# Mutating a nanobody against Spx

The target is Spx, a transcriptional regulator from Bacillales. The site is a patch of loops and adjoining helices.

Target sequence: MLKLYIKPGCTSCRKAKKWLEANGIAFVERNIFTKSLTLSEIMEIFRLTDNGTDDVISMRSRVAKNKIADMNQLSLKELYNFIQENPSILKSPIIHDEKRLMVGYNEHQIRRFIPKSVRLLYLHEAQKII

Starting nanobody: EVQLQASGGGLVQPGGSLRLSCAASGIILSDLLTSWYRQAPGKQREVVATIDTDGNPYYQDSVEGRFTISRDMAKNTVYLQMNSLKPEDTAVYFCNAVDAEDGADDYWGQGTQVTVSS

The two are predicted to dock like this:
Amino acid sequence: MLKLYIKPGCTSCRKAKKWLEANGIAFVERNIFTKSLTLSEIMEIFRLTDNGTDDVISMRSRVAKNKIADMNQLSLKELYNFIQENPSILKSPIIHDEKRLMVGYNEHQIRRFIPKSVRLLYLHEAQKII
Amino acid sequence: EVQLQASGGGLVQPGGSLRLSCAASGIILSDLLTSWYRQAPGKQREVVATIDTDGNPYYQDSVEGRFTISRDMAKNTVYLQMNSLKPEDTAVYFCNAVDAEDGADDYWGQGTQVTVSS
């Protein structure tokens, strides 16, 4: 199941949501400002990163910048707790399934989430119209 | 210089009401995602209520129906009306303003203490 993590008022989040809906892709929307992220949610996101915090933490965030020296010294538990207390430091949107992670909206990368069954259906429908 | 000034805390009995205020200088709150957080003793800080740039409110389940977030654009101020207060609402309350897209403008106020005690 595809998960879409969003911040309210985020333009890139709205683009991602609209794209998934337009392509008939099922997803679970998770607003990170209605309930604190769980440790399990954060661990799942980090498991799918290539470069850990660099992939998902916004260094444009003032909170993240001020913490940067300490971040390299935090245990994983301390890092995850910091994210739980400061969800604003996460890049958005965050989209993942069991294997793939996309951070931010990129119209090329988001296509990786189109299921093969859906792509085959589109191909079949296009062949009928010929 | 950017400042967020949280105020309005106090001691109230269960079932009472308080109104928190977060006044900003050096930034325009209506351009930002504005939230109230709280931290109870020995607990992690948690988001309680958020108002987005379009004025749409969002609430944690435990406060929905009891708390109301609002803003006054002319006063550059965000409010949290807290009704039907419970002992478990006892915490230091903080306001936060952030750019929802990338977190670039990410500011915190000092806390205001809310104590609900019979």

All structures and outcomes here are computed, so the rankings reflect predicted rather than measured binding. Numbering runs sequentially along each chain, without an antibody scheme. Every mutation is in the binder, and each mutant is compared with the parent sequence, the best design so far, which is replaced only when a mutant ranks better.

## Thr50Ile and Asp106Trp

Problem: Thr50 in CDR2 rests against target Phe33. Asp106 in CDR3 hydrogen-bonds to target Ser61 and Ser88 and touches Val63. How do more hydrophobic replacements fare?

Solution: The mutant ranks worse. It has no reliable pose, but losing the aspartate's hydrogen bonds is a plausible cost.

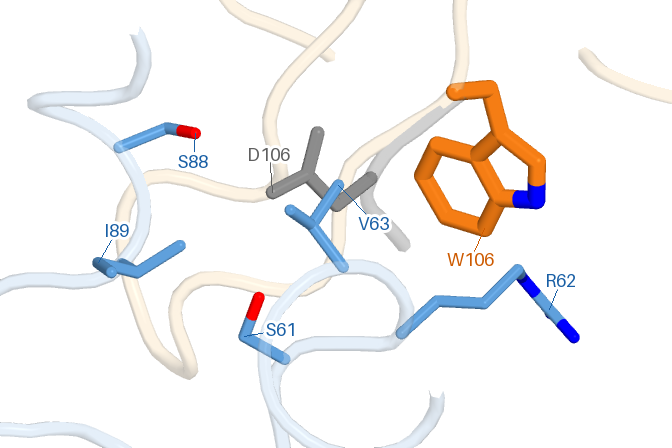
Asp106Trp overlaid on the parent pose near target Ser61, Val63 and Ser88, with the old side chain gray, the new orange and the target blue. Throughout, dashed lines are the polar contacts of just the one model drawn; the description keeps to bonds found in a majority of the models.

## Asp102Phe and Gly103Leu

Problem: In CDR3, Asp102 forms a salt bridge with target Arg60, and its backbone bonds to target Ser58. Gly103 grazes target Arg60, Ser61, Arg62 and Ser88. What does enlarging both do?

Solution: Predicted affinity is lower. The new contacts are uncertain, though phenylalanine cannot keep the salt bridge.

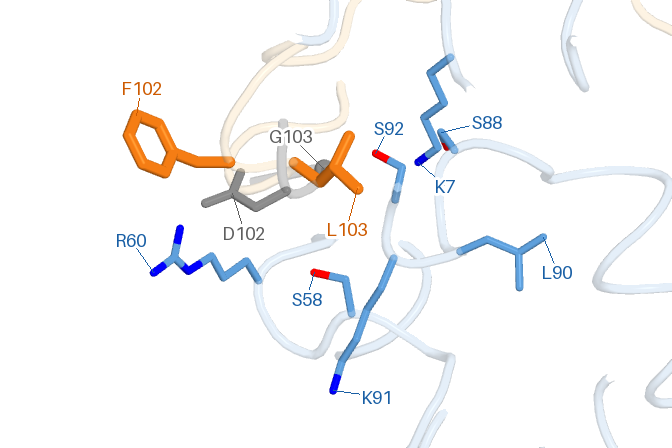
Asp102Phe and Gly103Leu near target Ser58, Arg60 and Ser88.

## Asp52Phe and Glu101Trp

Problem: Asp52 in CDR2 touches target Pro8, while Glu101 in CDR3 hydrogen-bonds to the target backbone at Thr11 and Ser12. What if both become aromatic?

Solution: The predicted loss is large, with no dependable pose. A carboxylate suits backbone NH groups, and tryptophan probably cannot substitute for it.

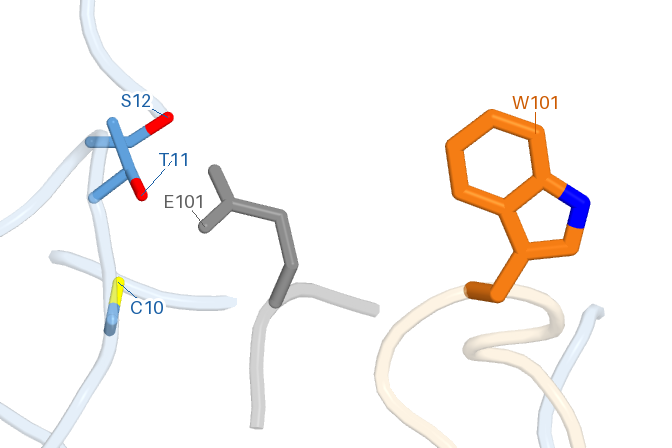
Glu101Trp overlaid on the parent pose near target Cys10, Thr11 and Ser12.

## Asp102Trp and Gly103Ala

Problem: Asp102 pairs with target Arg60, which Gly103 only brushes. How do tryptophan and alanine compare?

Solution: They score below the parent sequence. The geometry is unresolved, but the missing charge pair is again a suspect.

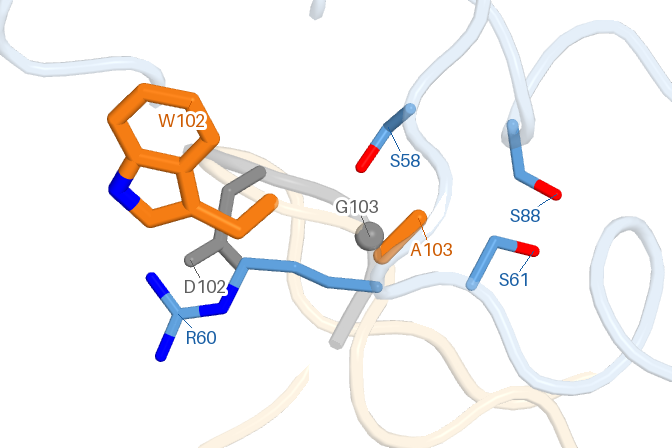
Asp102Trp and Gly103Ala near target Ser58, Arg60 and Ser61.

## Leu33Phe and Gly103Ala

Problem: Leu33 in CDR1 lies against target Pro8 and Phe33, and Gly103 skims the target's Arg60 loop. What follows from adding a ring and a methyl group?

Solution: The mutant is predicted to bind more weakly. It cannot be placed with confidence, but the ring may be too bulky for leucine's space.

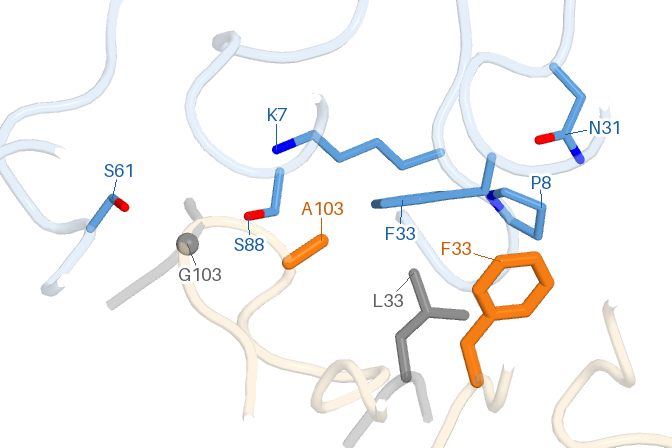
Leu33Phe and Gly103Ala near target Pro8, Phe33 and Ser61.

## Asp52Phe and Glu101Arg

Problem: Asp52 meets target Pro8, and Glu101 bonds to target Thr11 and Ser12. How does a ring combine with a charge reversal?

Solution: This mutant ranks far worse and lacks a trustworthy pose. Arginine cannot accept glutamate's hydrogen bonds, although Asp52Phe, shared with the earlier large loss, could equally be responsible.

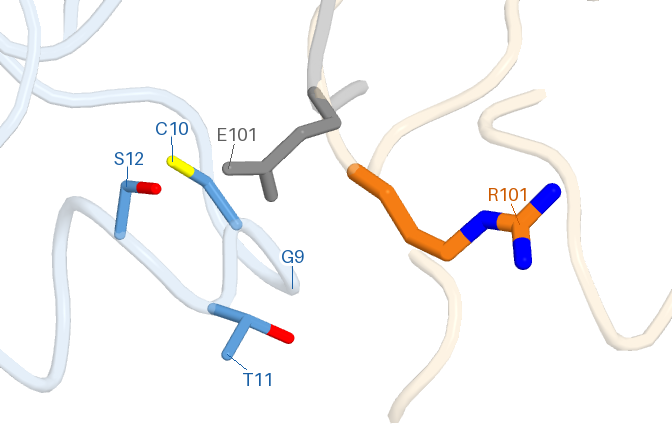
Glu101Arg near target Cys10, Thr11 and Ser12.

## Leu33Trp and Tyr107Glu

Problem: Leu33 contacts target Pro8 and Phe33. Tyr107 in CDR3 leans on target Arg62 and hydrogen-bonds to it. What do tryptophan and glutamate bring?

Solution: They bring a predicted loss. With the pose uncertain, crowding at binder position 33 and removal of the tyrosine ring both remain possible causes.

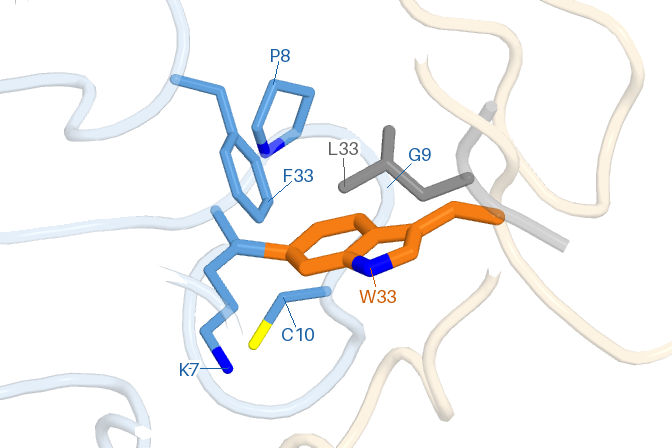
Leu33Trp near target Pro8 and Phe33.

## Glu101Tyr and Gly103Thr

Problem: Glu101 bonds to target Thr11 and Ser12, while Gly103 makes only glancing contact. Where does this pair of mutations rank?

Solution: It scores below the parent sequence, without a settled pose. Binder Asp52 is intact here, strengthening the inference that the acid at 101 matters.

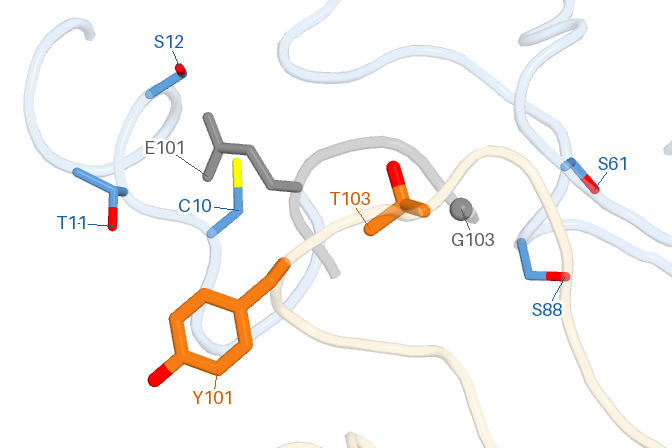
Glu101Tyr and Gly103Thr overlaid on the parent pose near target Thr11, Ser12 and Ser61.

## Asn56Asp and Asp105Leu

Problem: Asn56 in CDR2 has no persistent target contact, and Asp105 in CDR3 just reaches target Arg62. What does adding one acid and removing another do?

Solution: Predicted affinity is about the same, so neither mutation is kept. Binder Glu101 gains contact with target Cys10, but neither new side chain steadily engages Spx, which probably explains the tolerance.

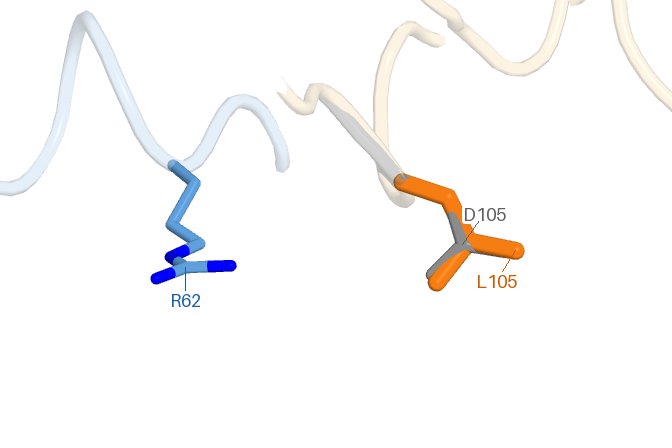
Asp105Leu near target Arg62.

## Glu101Asp and Gly103Asp

Problem: Glu101 reaches the target backbone at Thr11 and Ser12, and Gly103 sits loosely by target Arg60. What if both become aspartate?

Solution: The ranking is essentially unchanged, and the parent sequence stays. Binder Asp101 still bonds to target Thr11, while Asp103 forms a salt bridge with target Lys7 and bonds to target Ser58. Losses may offset this, including the bond from binder Asp102 to that same serine.

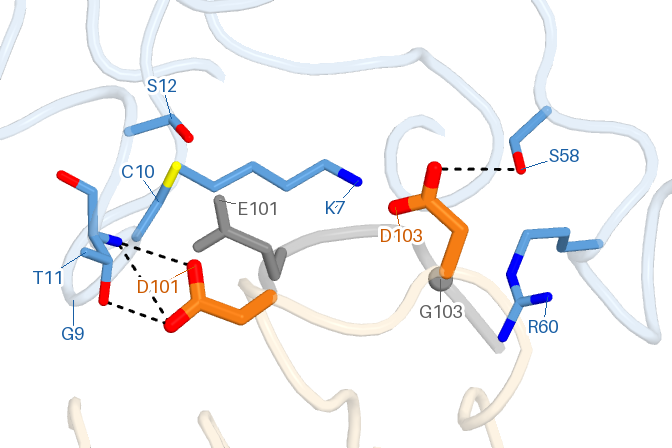
Glu101Asp and Gly103Asp near target Lys7, Thr11 and Ser58.

## Val98Leu and Ala100Gln

Problem: In CDR3, Val98 touches target Ser88, and Ala100 sits against target Gly9 and Cys10. How do longer side chains fare?

Solution: Predicted affinity is far lower. No clear pose emerges, but one or both positions may lack room for the extra atoms.

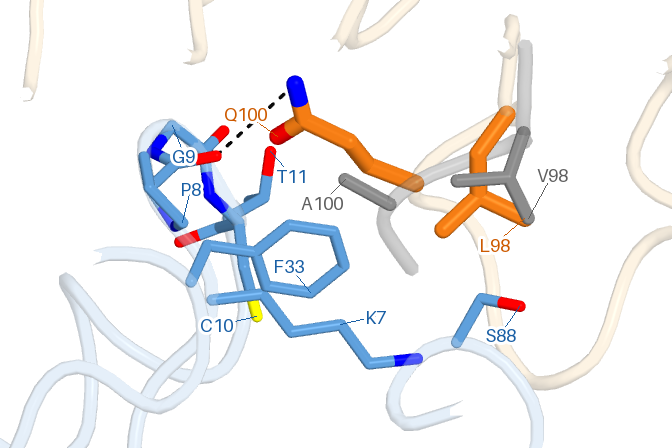
Val98Leu and Ala100Gln near target Gly9, Cys10 and Ser88.

## Asp52Ser and Asp106Glu

Problem: Asp52 contacts target Pro8, and Asp106 engages target Ser61, Val63 and Ser88. What happens when the first shrinks and the second lengthens?

Solution: The mutant ranks better and becomes the parent sequence. Ser52 still touches target Pro8, and Glu106 retains target Val63 and Ser88 but not Ser61. Among other shifts, binder Gln60 gains a backbone hydrogen bond with target Thr34. The interface may settle more favorably, though neither mutation can be credited alone.

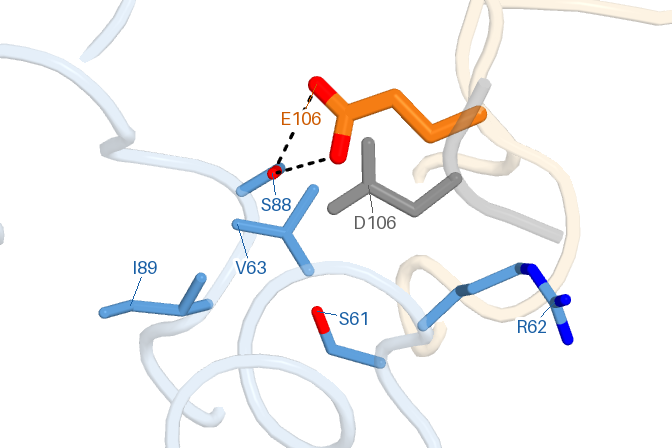
Asp106Glu near target Ser61, Val63 and Ser88.

## Gly103Leu and Glu106Thr

Problem: Gly103 now shares a backbone hydrogen bond with target Arg62, and Glu106 bonds to target Ser88. What do branched replacements do?

Solution: The mutant is predicted to bind much more weakly. Its placement is doubtful, but leucine may crowd the loop and threonine may fall short of the serine.

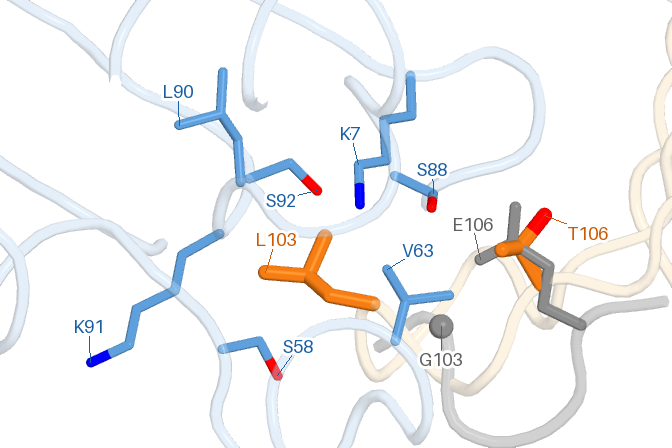
Gly103Leu and Glu106Thr near target Ser58, Val63 and Ser88.

## Ser35Gly and Ser52Pro

Problem: Ser35 in CDR1 lightly touches target Phe33, and Ser52 rests on target Pro8. How do glycine and proline compare?

Solution: They rank far worse, with no reliable contacts to explain why. Both alter backbone flexibility, which could disturb the binder's shape.

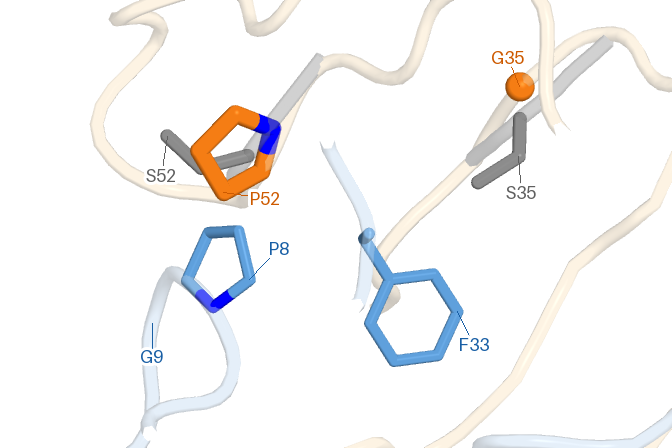
Ser35Gly and Ser52Pro overlaid on the parent pose near target Pro8 and Phe33.

## Tyr59Gln and Gly103Asp

Problem: Tyr59 in CDR2 grazes target Thr34, and Gly103 bonds to the backbone of target Arg62. What is the effect of glutamine and aspartate?

Solution: A large predicted loss follows, and the pose is unresolved. Binder Asp103 was tolerated earlier, so the cause may be the missing tyrosine or the aspartate's changed surroundings.

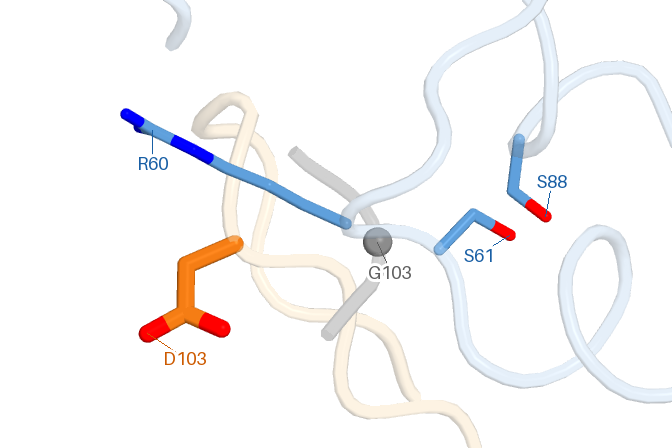
Gly103Asp overlaid on the parent pose near target Arg60, Ser61 and Ser88.

## Leu33Ile and Gly103Ala

Problem: Leu33 meets target Pro8 and Phe33, and Gly103 bonds to target Arg62. What comes of moving a branch and adding a methyl group?

Solution: Predicted affinity is higher, and both mutations carry forward. Ile33 keeps leucine's partners, while Ala103 trades the backbone bond for contact with target Ser61. Elsewhere, binder Tyr37 gains contact with target Pro87 and Glu106 loses target Val63. Gly103Ala ranked worse alongside Leu33Phe, suggesting that shape at 33 matters, although the parent sequence differed.

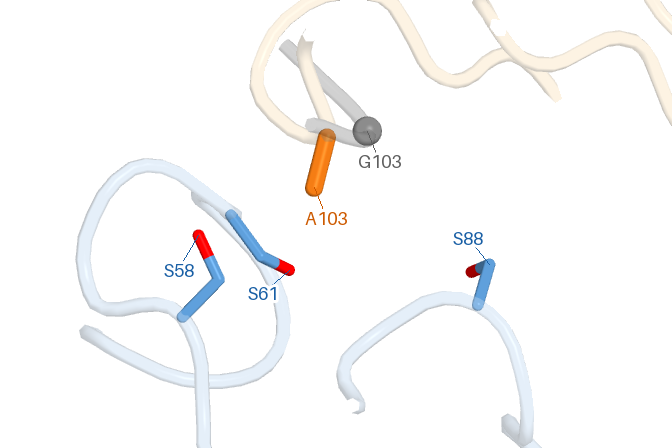
Gly103Ala near target Ser58, Ser61 and Ser88.

## Pro57Thr and Asp105Leu

Problem: Neither Pro57 in CDR2 nor Asp105 in CDR3 steadily contacts Spx. How does replacing them affect the ranking?

Solution: The mutant scores above the parent sequence and replaces it. Neither new residue holds a target contact, but binder Tyr58 and Gln60 gain packing against target Thr34 and Lys35, respectively. The effect may be indirect, perhaps through a backbone freed of proline.

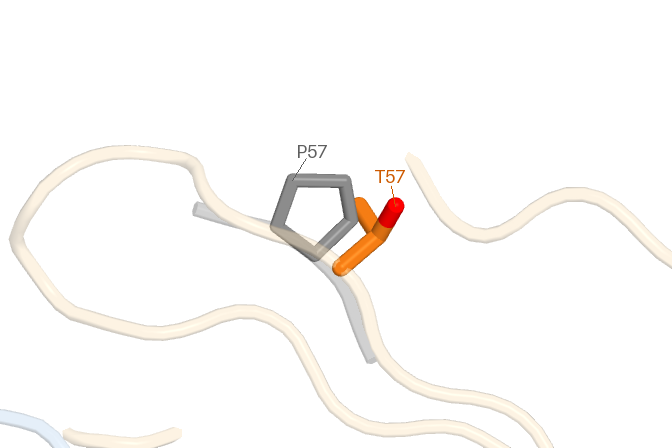
Pro57Thr, with no target residue close enough to draw.

## Asn56Asp and Val98Ser

Problem: Asn56 has no lasting target partner, whereas Val98 nestles against target Phe33 and Ser88. What do aspartate and serine change?

Solution: Predicted affinity holds about level, and neither mutation is kept. Asp56 stays unengaged, Ser98 only brushes valine's partners, and binder Gln60 loses its packing with target Lys35. Close packing at 98 appears dispensable.

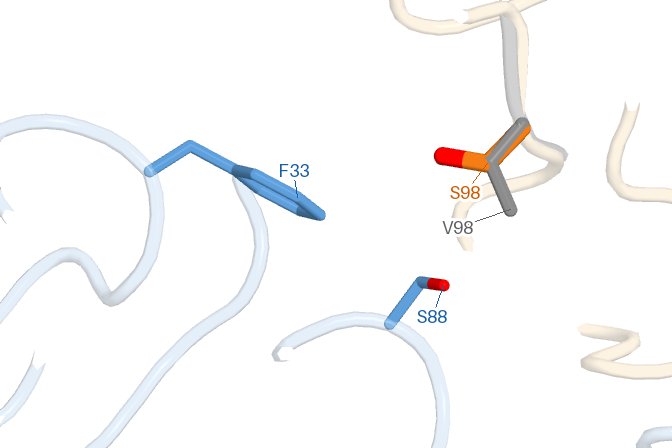
Val98Ser near target Phe33 and Ser88.

## Leu33Ile, Asp52Ser, Pro57Thr, Gly103Ala, Asp105Leu and Asp106Glu

The best design carries these six mutations. It ranks far better than the start, and its interface is predicted with confidence.

Final sequence: EVQLQASGGGLVQPGGSLRLSCAASGIILSDLITSWYRQAPGKQREVVATISTDGNTYYQDSVEGRFTISRDMAKNTVYLQMNSLKPEDTAVYFCNAVDAEDAALEYWGQGTQVTVSS

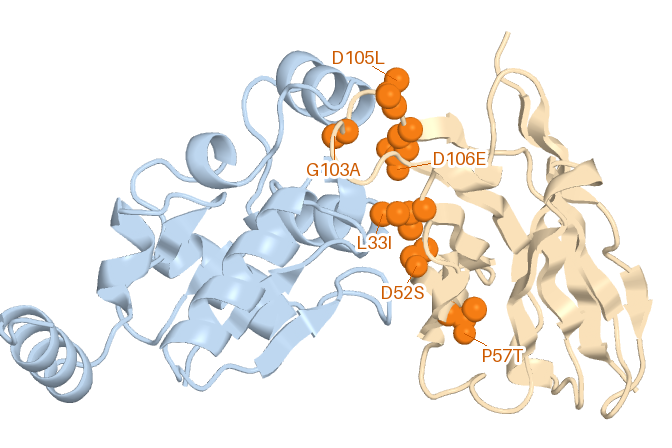
The final complex, with Spx pale blue, the binder pale orange and the mutated side chains as orange spheres.

## What Spx wants from a binder

The predictions favor acids in CDR3: glutamate or aspartate at 101 for the backbone of target Thr11, Asp102 for target Arg60, and Glu106 for target Ser88. Around target Pro8, Gly9 and Phe33, they favor modest side chains, namely binder Ile33, Thr50, Ser52 and Ala100, with valine or serine at 98. Alanine fits at 103.

The binder's framework contributes too, though it was never varied: Gln44 and Arg45 hydrogen-bond around target Asn81 to Asn86, and Gln60 bonds to target Thr34. Binder Thr57 and Leu105 together bring a predicted gain without steady contact.

The predictions disfavor aromatics at binder positions 33, 52, 101, 102 and 106, leucine at 103, lengthening 98 and 100 together, and glycine at 35 with proline at 52. Because every mutant changes two residues, each single-position preference remains an inference.